# Nanobody substitutions against a Chloroflexota calcineurin-like phosphoesterase

The target is a calcineurin-like phosphoesterase domain-containing protein from a Chloroflexota bacterium.

Target sequence: MHKTLVVGDIHGCYAEFQDLLDRAALGAGDRIVAVGDIVDRGPESPRVLEFFRERPNAATIMGNHERKHVRAFRGAIPPAPSQVIARAQIGDIDYPGAVEWMAGLPRALDLPDALIVHGFWEPGVALEDQRDVVLIGTMTGETYIEDNYPRPWWANYDGDKPLIVGHHNYTKTDAPLIYADRVYGIDTGCVYGGALTGLILPDFRIVSVPSRGDHWAALKAQSIRSGLIDPE

Starting nanobody, numbered sequentially along the chain: QVQLQESGGGLVQAGGSLRLSCAASAAIFSTSNMGWYRQAPGKERAAAAAAGPGGSTYAADSVKGRFTISRDNAKNTVYLQMNSLKPEDTAVYYCAASVVGRGFSIYWGQGTQVTVSS

Backbone model:
């Protein structure tokens, strides 16, 4: 049967994403699924966005960074520096359409072999009743889970399928979190100089590529110098 | 079974034009990214062009400026306008549609042959 590559937080790291696709050696019938946070902080958010918007074999769920773009564009919050930079990369003509596309992203993907969620999971709650702030991994959702359930949150996962998440680099290394074949945390800090990690389903085979550098540090410094954002 | 119906392929001289069509059911069309893949002899199937339901479009570098994709929401159809055709564009062209919601489903057409003679 066809394979599915599940990709950790890409954060505009288009070059590393292409390296990972090359390493995964996918065929045309195979699927690519991102865990959200495909934009912000990295050098090429528009190219990553274009990839997921346009290809029938590629999909992503909403991460907290996509949600921030939607909320900032709609006036609910001020944009953070990473959203200001990504908006400038996308450009004024294309940005409203990009935000509308991000607003339509699913909060989870229920695949045959795994459940894909960006942030967290509330135990004892069915997928359809999960809070968006929990699934997406907002600060409010994270605080809610940490205040109401034993730590670490992934030990409480009670679903019927393995859960794959992004959002945080839980190991603080280039290796993904793997908990009892139940929860896979595949954010390995690519945009900060770590690695980009993928998980090939149905075998749950780990593939990864090294990051090409601390992209966020470089992009932030450049954006301060150009006057696009203010210094810390 | 959901079917995508490609049409418009055929034989054309280098420098010529063709227009491919892919019709889908209303349920598939309204929620899907629609695209064209091509498979040249002895090669892997590769993405050529795609259009999302919101009107965004993509074309691979090898066909940029020559191929234009469009959607007709009233007819539930996507079109691939292929201009300035080259012999290396010779391939079977497949329509694909994806539906992303709770799950992730991909539907493929049977393919239509495009042959570009020198």
């Amino acid at each position: 049967m066809h394979k599915t590559l599940v990709v950790g937080d890409i954060h505009g790291c288009y070059a590393e994403f292409q390296d990972l696709l090359d390493r995964a050696a996918l065929g045309a019938g195979d699927r690519i699924v991102a865990v959200g946070d495909i934009v912000d902080r990295g050098p090429e958010s528009p190219r990553v966005l274009e990839f997921f918007r346009e290809r029938p074999n590629a999909a992503t769920i909403m991460g907290n960074h996509e949600r921030k773009h939607v909320r900032a564009f709609r006036g609910a919050i001020p944009p953070a520096p990473s959203q200001v930079i990504a908006r400038a990369q996308i450009g004024d003509i294309d940005y409203p359409g990009a935000v509308e596309w991000m607003a339509g992203l699913p909060r989870a993907l229920d695949l045959p072999d795994a459940l894909i969620v960006h942030g967290f999971w509330e135990p004892g709650v069915a997928l359809e009743d999960q809070r968006d702030v929990v699934l997406i991994g907002t600060m409010t959702g994270e605080t809610y889970i940490e205040d109401n359930y034993p730590r670490p949150w992934w030990a409480n996962y009670d679903g019927d399928k393995p859960l794959i998440v992004g959002h945080h680099n839980y190991t603080k290394t280039d290796a993904p979190l793997i908990y009892a074949d139940r929860v896979y945390g595949i954010d390995t800090g690519c945009v900060y100089g770590g690695a980009l990690t993928g998980l090939i389903l149905p075998d749950f085979r780990i593939v990864s590529v090294p990051s090409r550098g601390d992209h966020w540090a470089a992009l932030k410094a450049q954006s301060i110098r150009s006057g696009l954002i203010d210094p810390e | 079974q959901v079917q995508l119906q490609e049409s418009g392929g055929g034989l054309v001289q280098a420098g010529g034009s063709l227009r491919l069509s892919c019709a889908a059911s209303a349920a598939i069309f309204s929620t899907s990214n629609m695209g064209w893949y091509r498979q040249a002899p002895g090669k892997e199937r590769a993405a050529a062009a795609a259009a999302g339901p919101g009107g965004s479009t993509y074309a691979a570098d090898s066909v940029k400026g020559r191929f234009t994709i469009s959607r007709d929401n009233a007819k539930n159809t996507v079109y691939l306008q292929m201009n300035s055709l080259k012999p290396e564009d010779t391939a079977v062209y497949y329509c694909a549609a994806s539906v992303v919601g709770r799950g992730f489903s991909i539907y493929w057409g049977q393919g239509t042959q495009v042959t570009v003679s020198s």

All structures and effects described here are model predictions, untested by experiment.

## The binder surface around target P56

Trial 1 is A96→G, in the binder's CDR3. This variant is predicted to show much weaker binding than the starting design, our current lead. A96 rests against target P56, and with glycine there is no reliable model of the complex. Removing the methyl group probably costs a close nonpolar contact and makes the backbone more flexible.

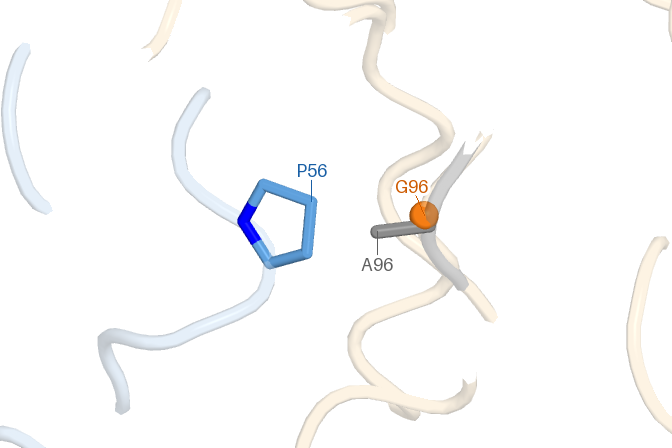
A96→G near target P56, overlaid on the earlier pose, with the old side chain gray, the new one orange and target residues blue. Only one of the repeated predictions is pictured each time, with dashes for its possible hydrogen bonds; the text goes by what most predictions agree on, which may be fewer bonds.

In trial 2, if we introduce G35→D in CDR1, the prediction is far looser binding. G35 only grazes target P56, and the aspartate variant finds no convincing placement. A carboxylate here would likely be crowded against the proline ring, shedding water without gaining a charged partner.

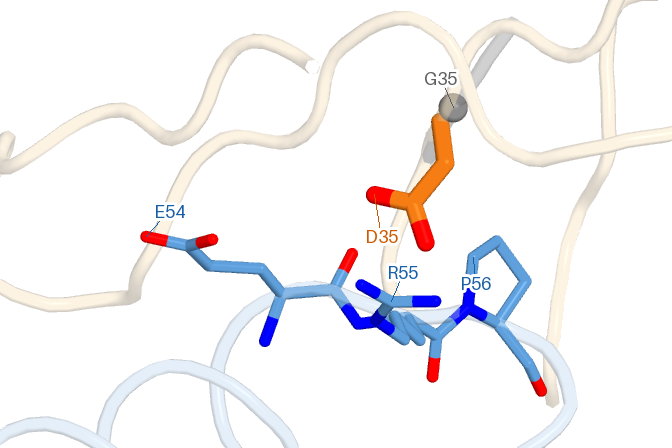
G35→D overlaid on the earlier pose, with target E54, R55 and P56.

Trial 3 combines G35→I and S98→T, and with these the binder is expected to bind much less avidly. Binder G35 lies just within reach of target P56, while S98 touches that proline and hydrogen-bonds to its backbone. The variant's docking is uncertain. Both new side chains are β-branched and could crowd P56, but their effects cannot be separated.

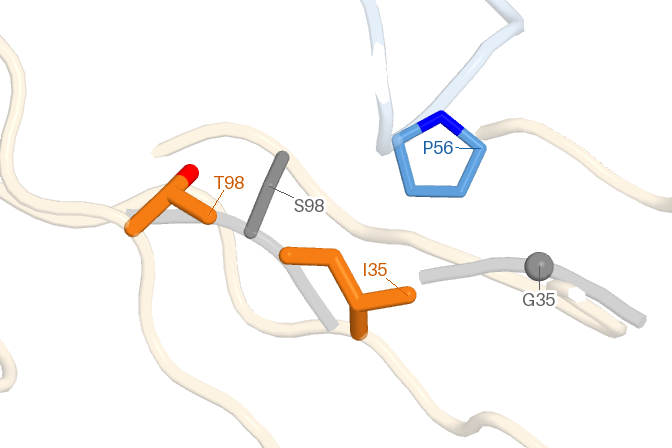
G35→I and S98→T, with target P56.

## CDR3 along the target strands, and its supporting contacts

Summary for trial 4, A50→Q with F104→D: a large predicted setback. Binder A50 contacts target E54. Binder F104 lies against target R31, V33, N57, A58 and A59, and its backbone hydrogen-bonds to R31. No dependable pose remains. Replacing a broad aromatic surface with a small charged group is a plausible cause, though the larger glutamine may also interfere.

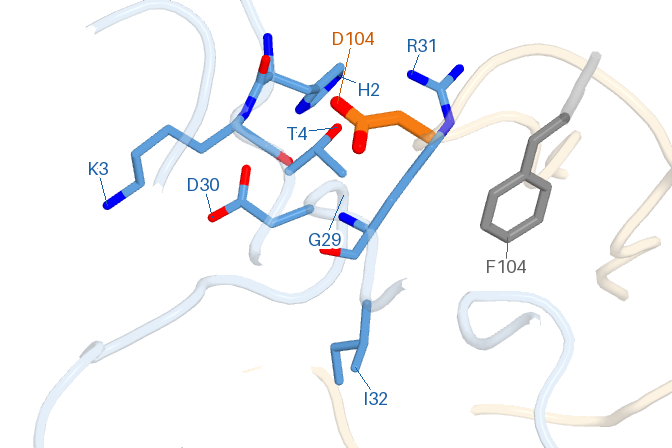
F104→D overlaid on the earlier pose, with target residues including G29, D30, R31 and I32.

Trial 5 is S105→T in CDR3, which is predicted to show stronger binding than the current lead. The serine has no consistent target contact, and the threonine just brushes target R31. So little contact hardly explains the gain. Threonine favors extended backbones, so it may steady the stretch between binder F104 and I106, both of which touch R31. T105 is carried forward in the new lead.

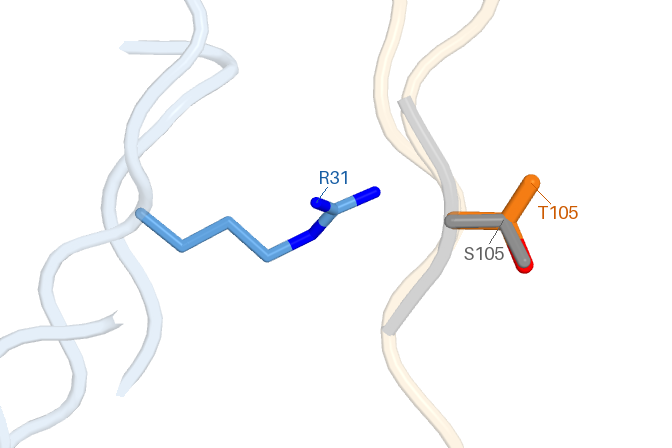
S105→T, with target R31.

If we introduce V100→L in trial 6, the expected result is much looser binding. Binder V100 sits against target A59, whereas the leucine variant cannot be placed with confidence. Both side chains are hydrophobic, so shape is the likely issue: leucine reaches farther and lacks valine's branch next to the backbone.

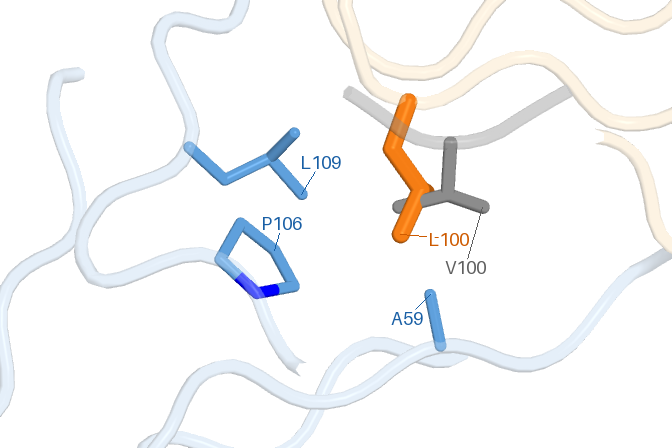
V100→L, with target A59, P106 and L109.

With Y58→R and F104→Y in trial 7, the binder is predicted to bind far less avidly. Binder Y58, in CDR2, lies across target E54 and R55, and F104 covers the patch around target V33 and A59. The modelled complex becomes unreliable. Arginine could pair with E54 but could equally repel R55, and tyrosine adds a hydroxyl that may be hard to bury. Either could be responsible.

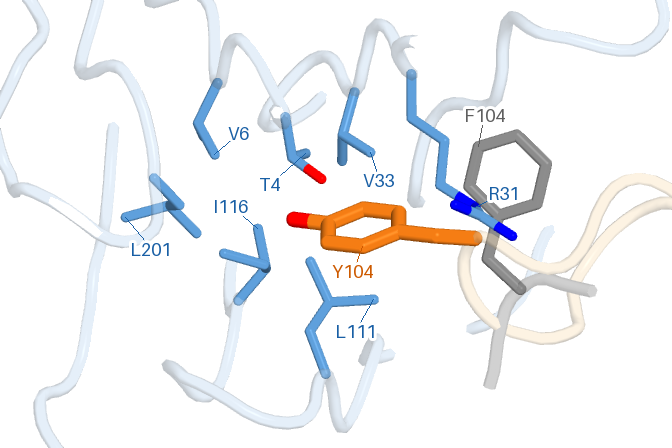
F104→Y overlaid on the earlier pose, with target residues including V6, R31, V33 and L111.

Summary for trial 8, G103→D with F104→L: a major setback in predicted binding. Binder G103 lightly touches target L109 and D110, and F104 makes its broad contact next door. The variant has no well-defined pose. Aspartate could repel D110 or strain the loop, while leucine keeps the hydrophobicity but loses the flat ring. Neither substitution is tested alone.

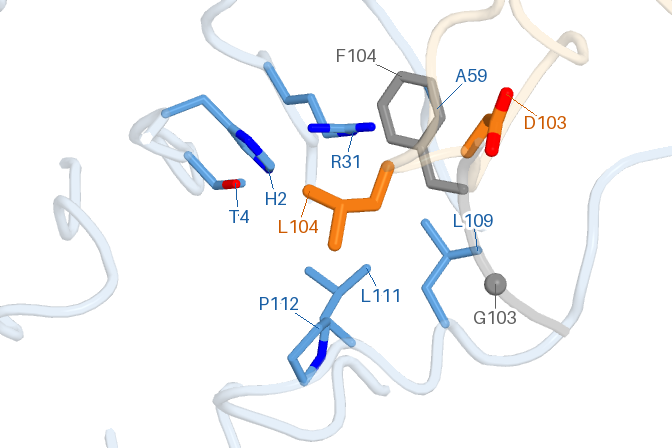
G103→D and F104→L overlaid on the earlier pose, with target residues including R31, A59, L109 and L111.

Trial 9 is S98→D, which is expected to show much weaker binding than the current lead. Binder S98 contacts target P56 and hydrogen-bonds to its backbone, but with aspartate no trustworthy pose emerges. Proline's backbone offers only a carbonyl oxygen, an acceptor. Serine can donate to it, whereas a carboxylate cannot, and would probably bring unwelcome bulk and charge.

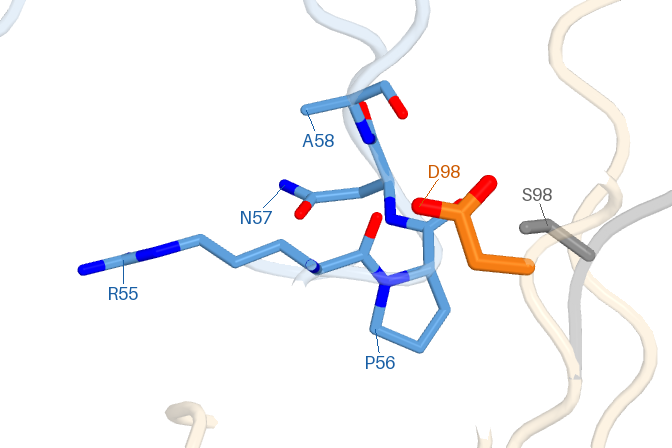
S98→D overlaid on the earlier pose, with target R55, P56, N57 and A58.

## CDR2 at the end of the target helix

If we introduce G52→R in trial 10, the model predicts looser binding. Binder G52 only skims target R53 and E54. The arginine forms a salt bridge with E54 and a hydrogen bond to the R53 backbone, but it also brings its positive charge close to R53.

Elsewhere, binder Y37 gains a hydrogen bond to the backbone of target N57, while binder N33 loses its contact with E54 and its hydrogen bonds to the backbones of target F52 and R55. Repulsion and the disturbance of N33 seem to outweigh the salt bridge, so the lead keeps G52.

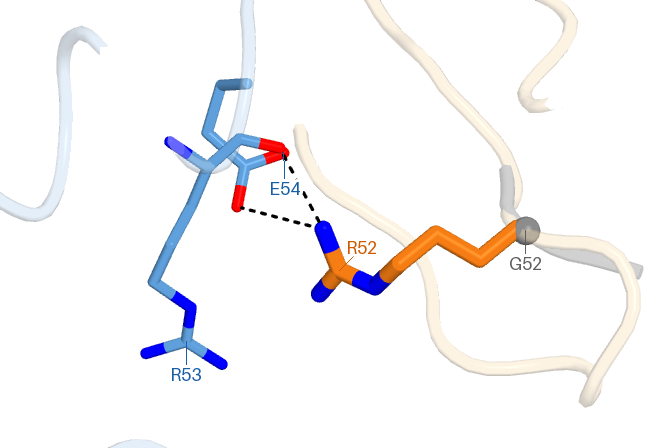
G52→R with target R53 and E54, the old binder overlaid on the new pose.

With Y58→N in trial 11, the binder is expected to bind much more avidly. In the current lead, the tyrosine leans on target E54 and R55. Asparagine keeps the E54 contact and hydrogen-bonds to R55, and a compact amide plausibly suits this charged surface.

However, the hydrogen bonds from binder N33 to the target R53 backbone and from binder S98 to the P56 backbone disappear, so the contacts only partly explain a gain this large. N58 joins T105 in the new lead.

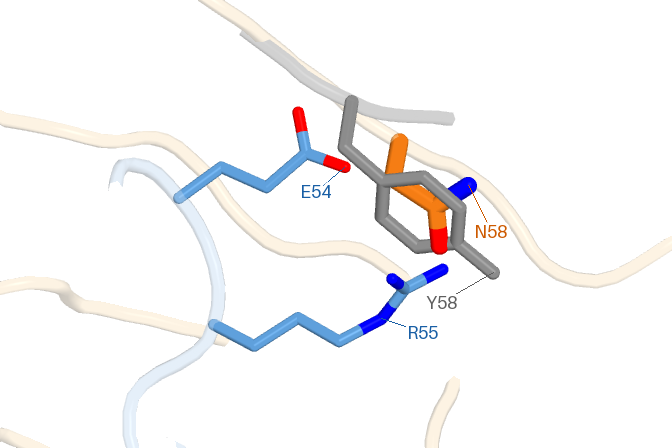
Y58→N, with target E54 and R55.

Summary for trial 12, N58→W: a large predicted setback. Tryptophan lies against target E54 and R55 and forms a backbone hydrogen bond to E54, but asparagine's hydrogen bond to R55 is gone. Binder S98 regains its bond to the target P56 backbone. The contacts alone do not account for such a drop. The bulky ring may fit poorly with the loop as it stands.

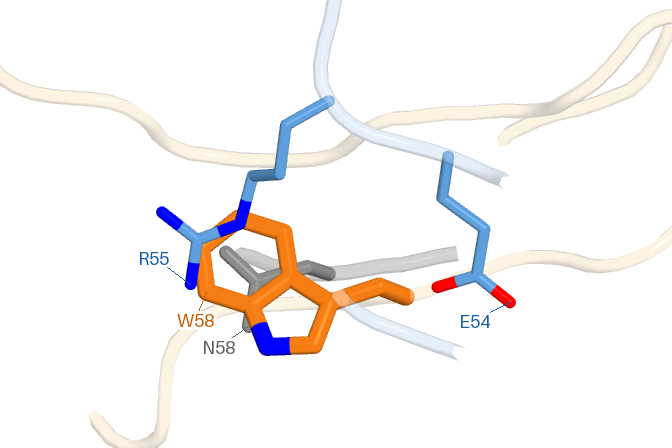
N58→W, with target E54 and R55.

Trial 13 pairs T57→G with N58→W, and this variant is predicted to show stronger binding than the current lead. Binder position 57 keeps its backbone hydrogen bond to target E54, and W58 again trades the R55 hydrogen bond for side-chain packing. Now the backbones of binder G52 and S56 also hydrogen-bond to E54, and binder N33 recovers its bond to the target R53 backbone.

Since the only difference from trial 12 is T57→G, glycine is what turns the result around when W58 is present. It probably lets CDR2 settle around E54 while making room for the ring. How G57 would fare beside N58 is unknown. The lead now carries G57, W58 and T105.

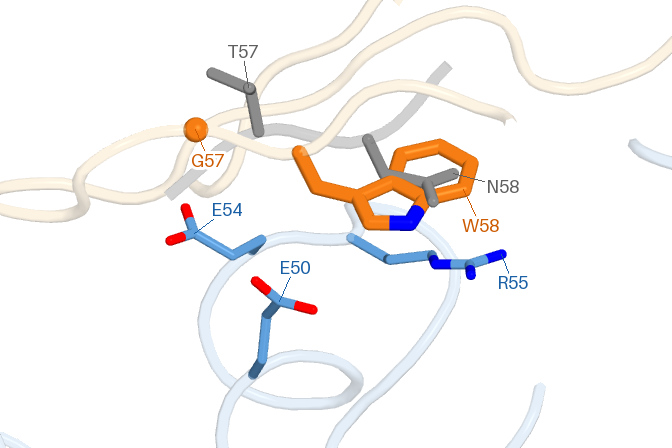
T57→G and N58→W, with target E50, E54 and R55.

If we introduce G55→V and F104→Y in trial 14, the predicted result is far looser binding. Binder G55 makes only glancing contact with target E54, while F104 still spans target R31, V33 and N57 to A59. The pose becomes uncertain. Valine may distort the glycine-rich CDR2 turn. F104→Y also features in trial 7, which makes the hydroxyl a suspect, but it is never tried on its own.

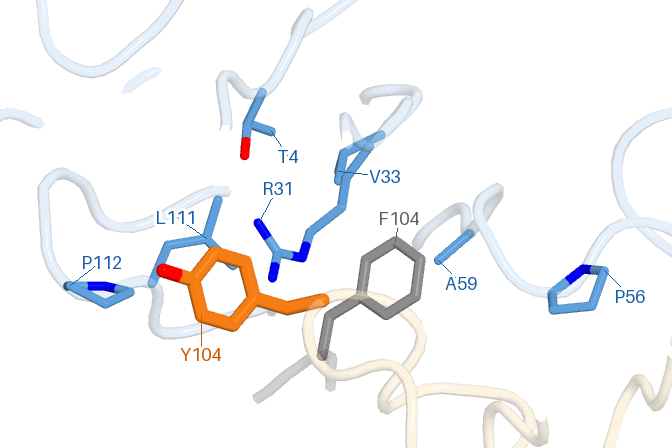
F104→Y, with target residues including R31, V33, P56 and A59.

## What this target wants from a binder

The best design overall comes from trial 13. It differs from the start by T57→G, Y58→W and S105→T, has a confidently modelled interface, and is predicted to bind much better.

Final sequence: QVQLQESGGGLVQAGGSLRLSCAASAAIFSTSNMGWYRQAPGKERAAAAAAGPGGSGWAADSVKGRFTISRDNAKNTVYLQMNSLKPEDTAVYYCAASVVGRGFTIYWGQGTQVTVSS

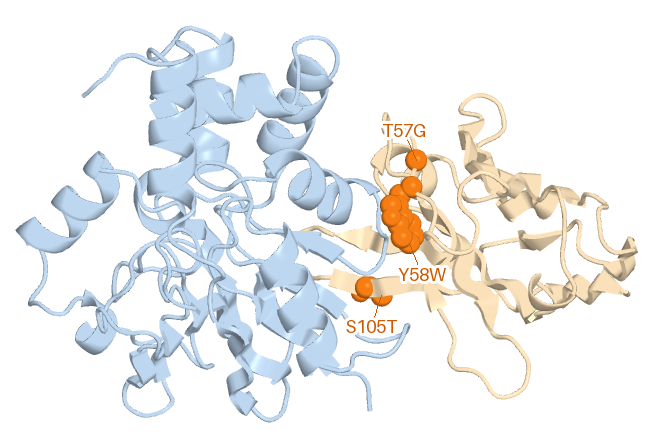
The whole final complex, with the target pale blue, the binder pale orange and side chains that differ from the start as orange spheres.

Around target P56, the predictions favor small, uncharged binder residues: G35, A96 and S98, with Y37 alongside. Avoid aspartate at 35 or 98, and keep the methyl group at 96. Binder N33 supplies a polar amide for the backbones of target F52, R53 and R55.

At target E54, they favor backbone hydrogen bonds from binder G52, S56 and G57 over a salt bridge from arginine at 52, which sits too near target R53. Position 58 depends on its neighbor: asparagine does well beside T57, while tryptophan does well beside G57 and poorly beside T57.

Along the target strands, the favored CDR3 has compact V100 against target A59, R102 forming a salt bridge and backbone hydrogen bond with D110, and F104 covering the patch around V33, followed by T105 and hydrophobic I106 near R31. Avoid leucine at 100. R102 and I106 are never varied, so their case rests on modelled contacts. Every variant replacing F104 fares much worse, though always with a second substitution, so phenylalanine is the prudent choice.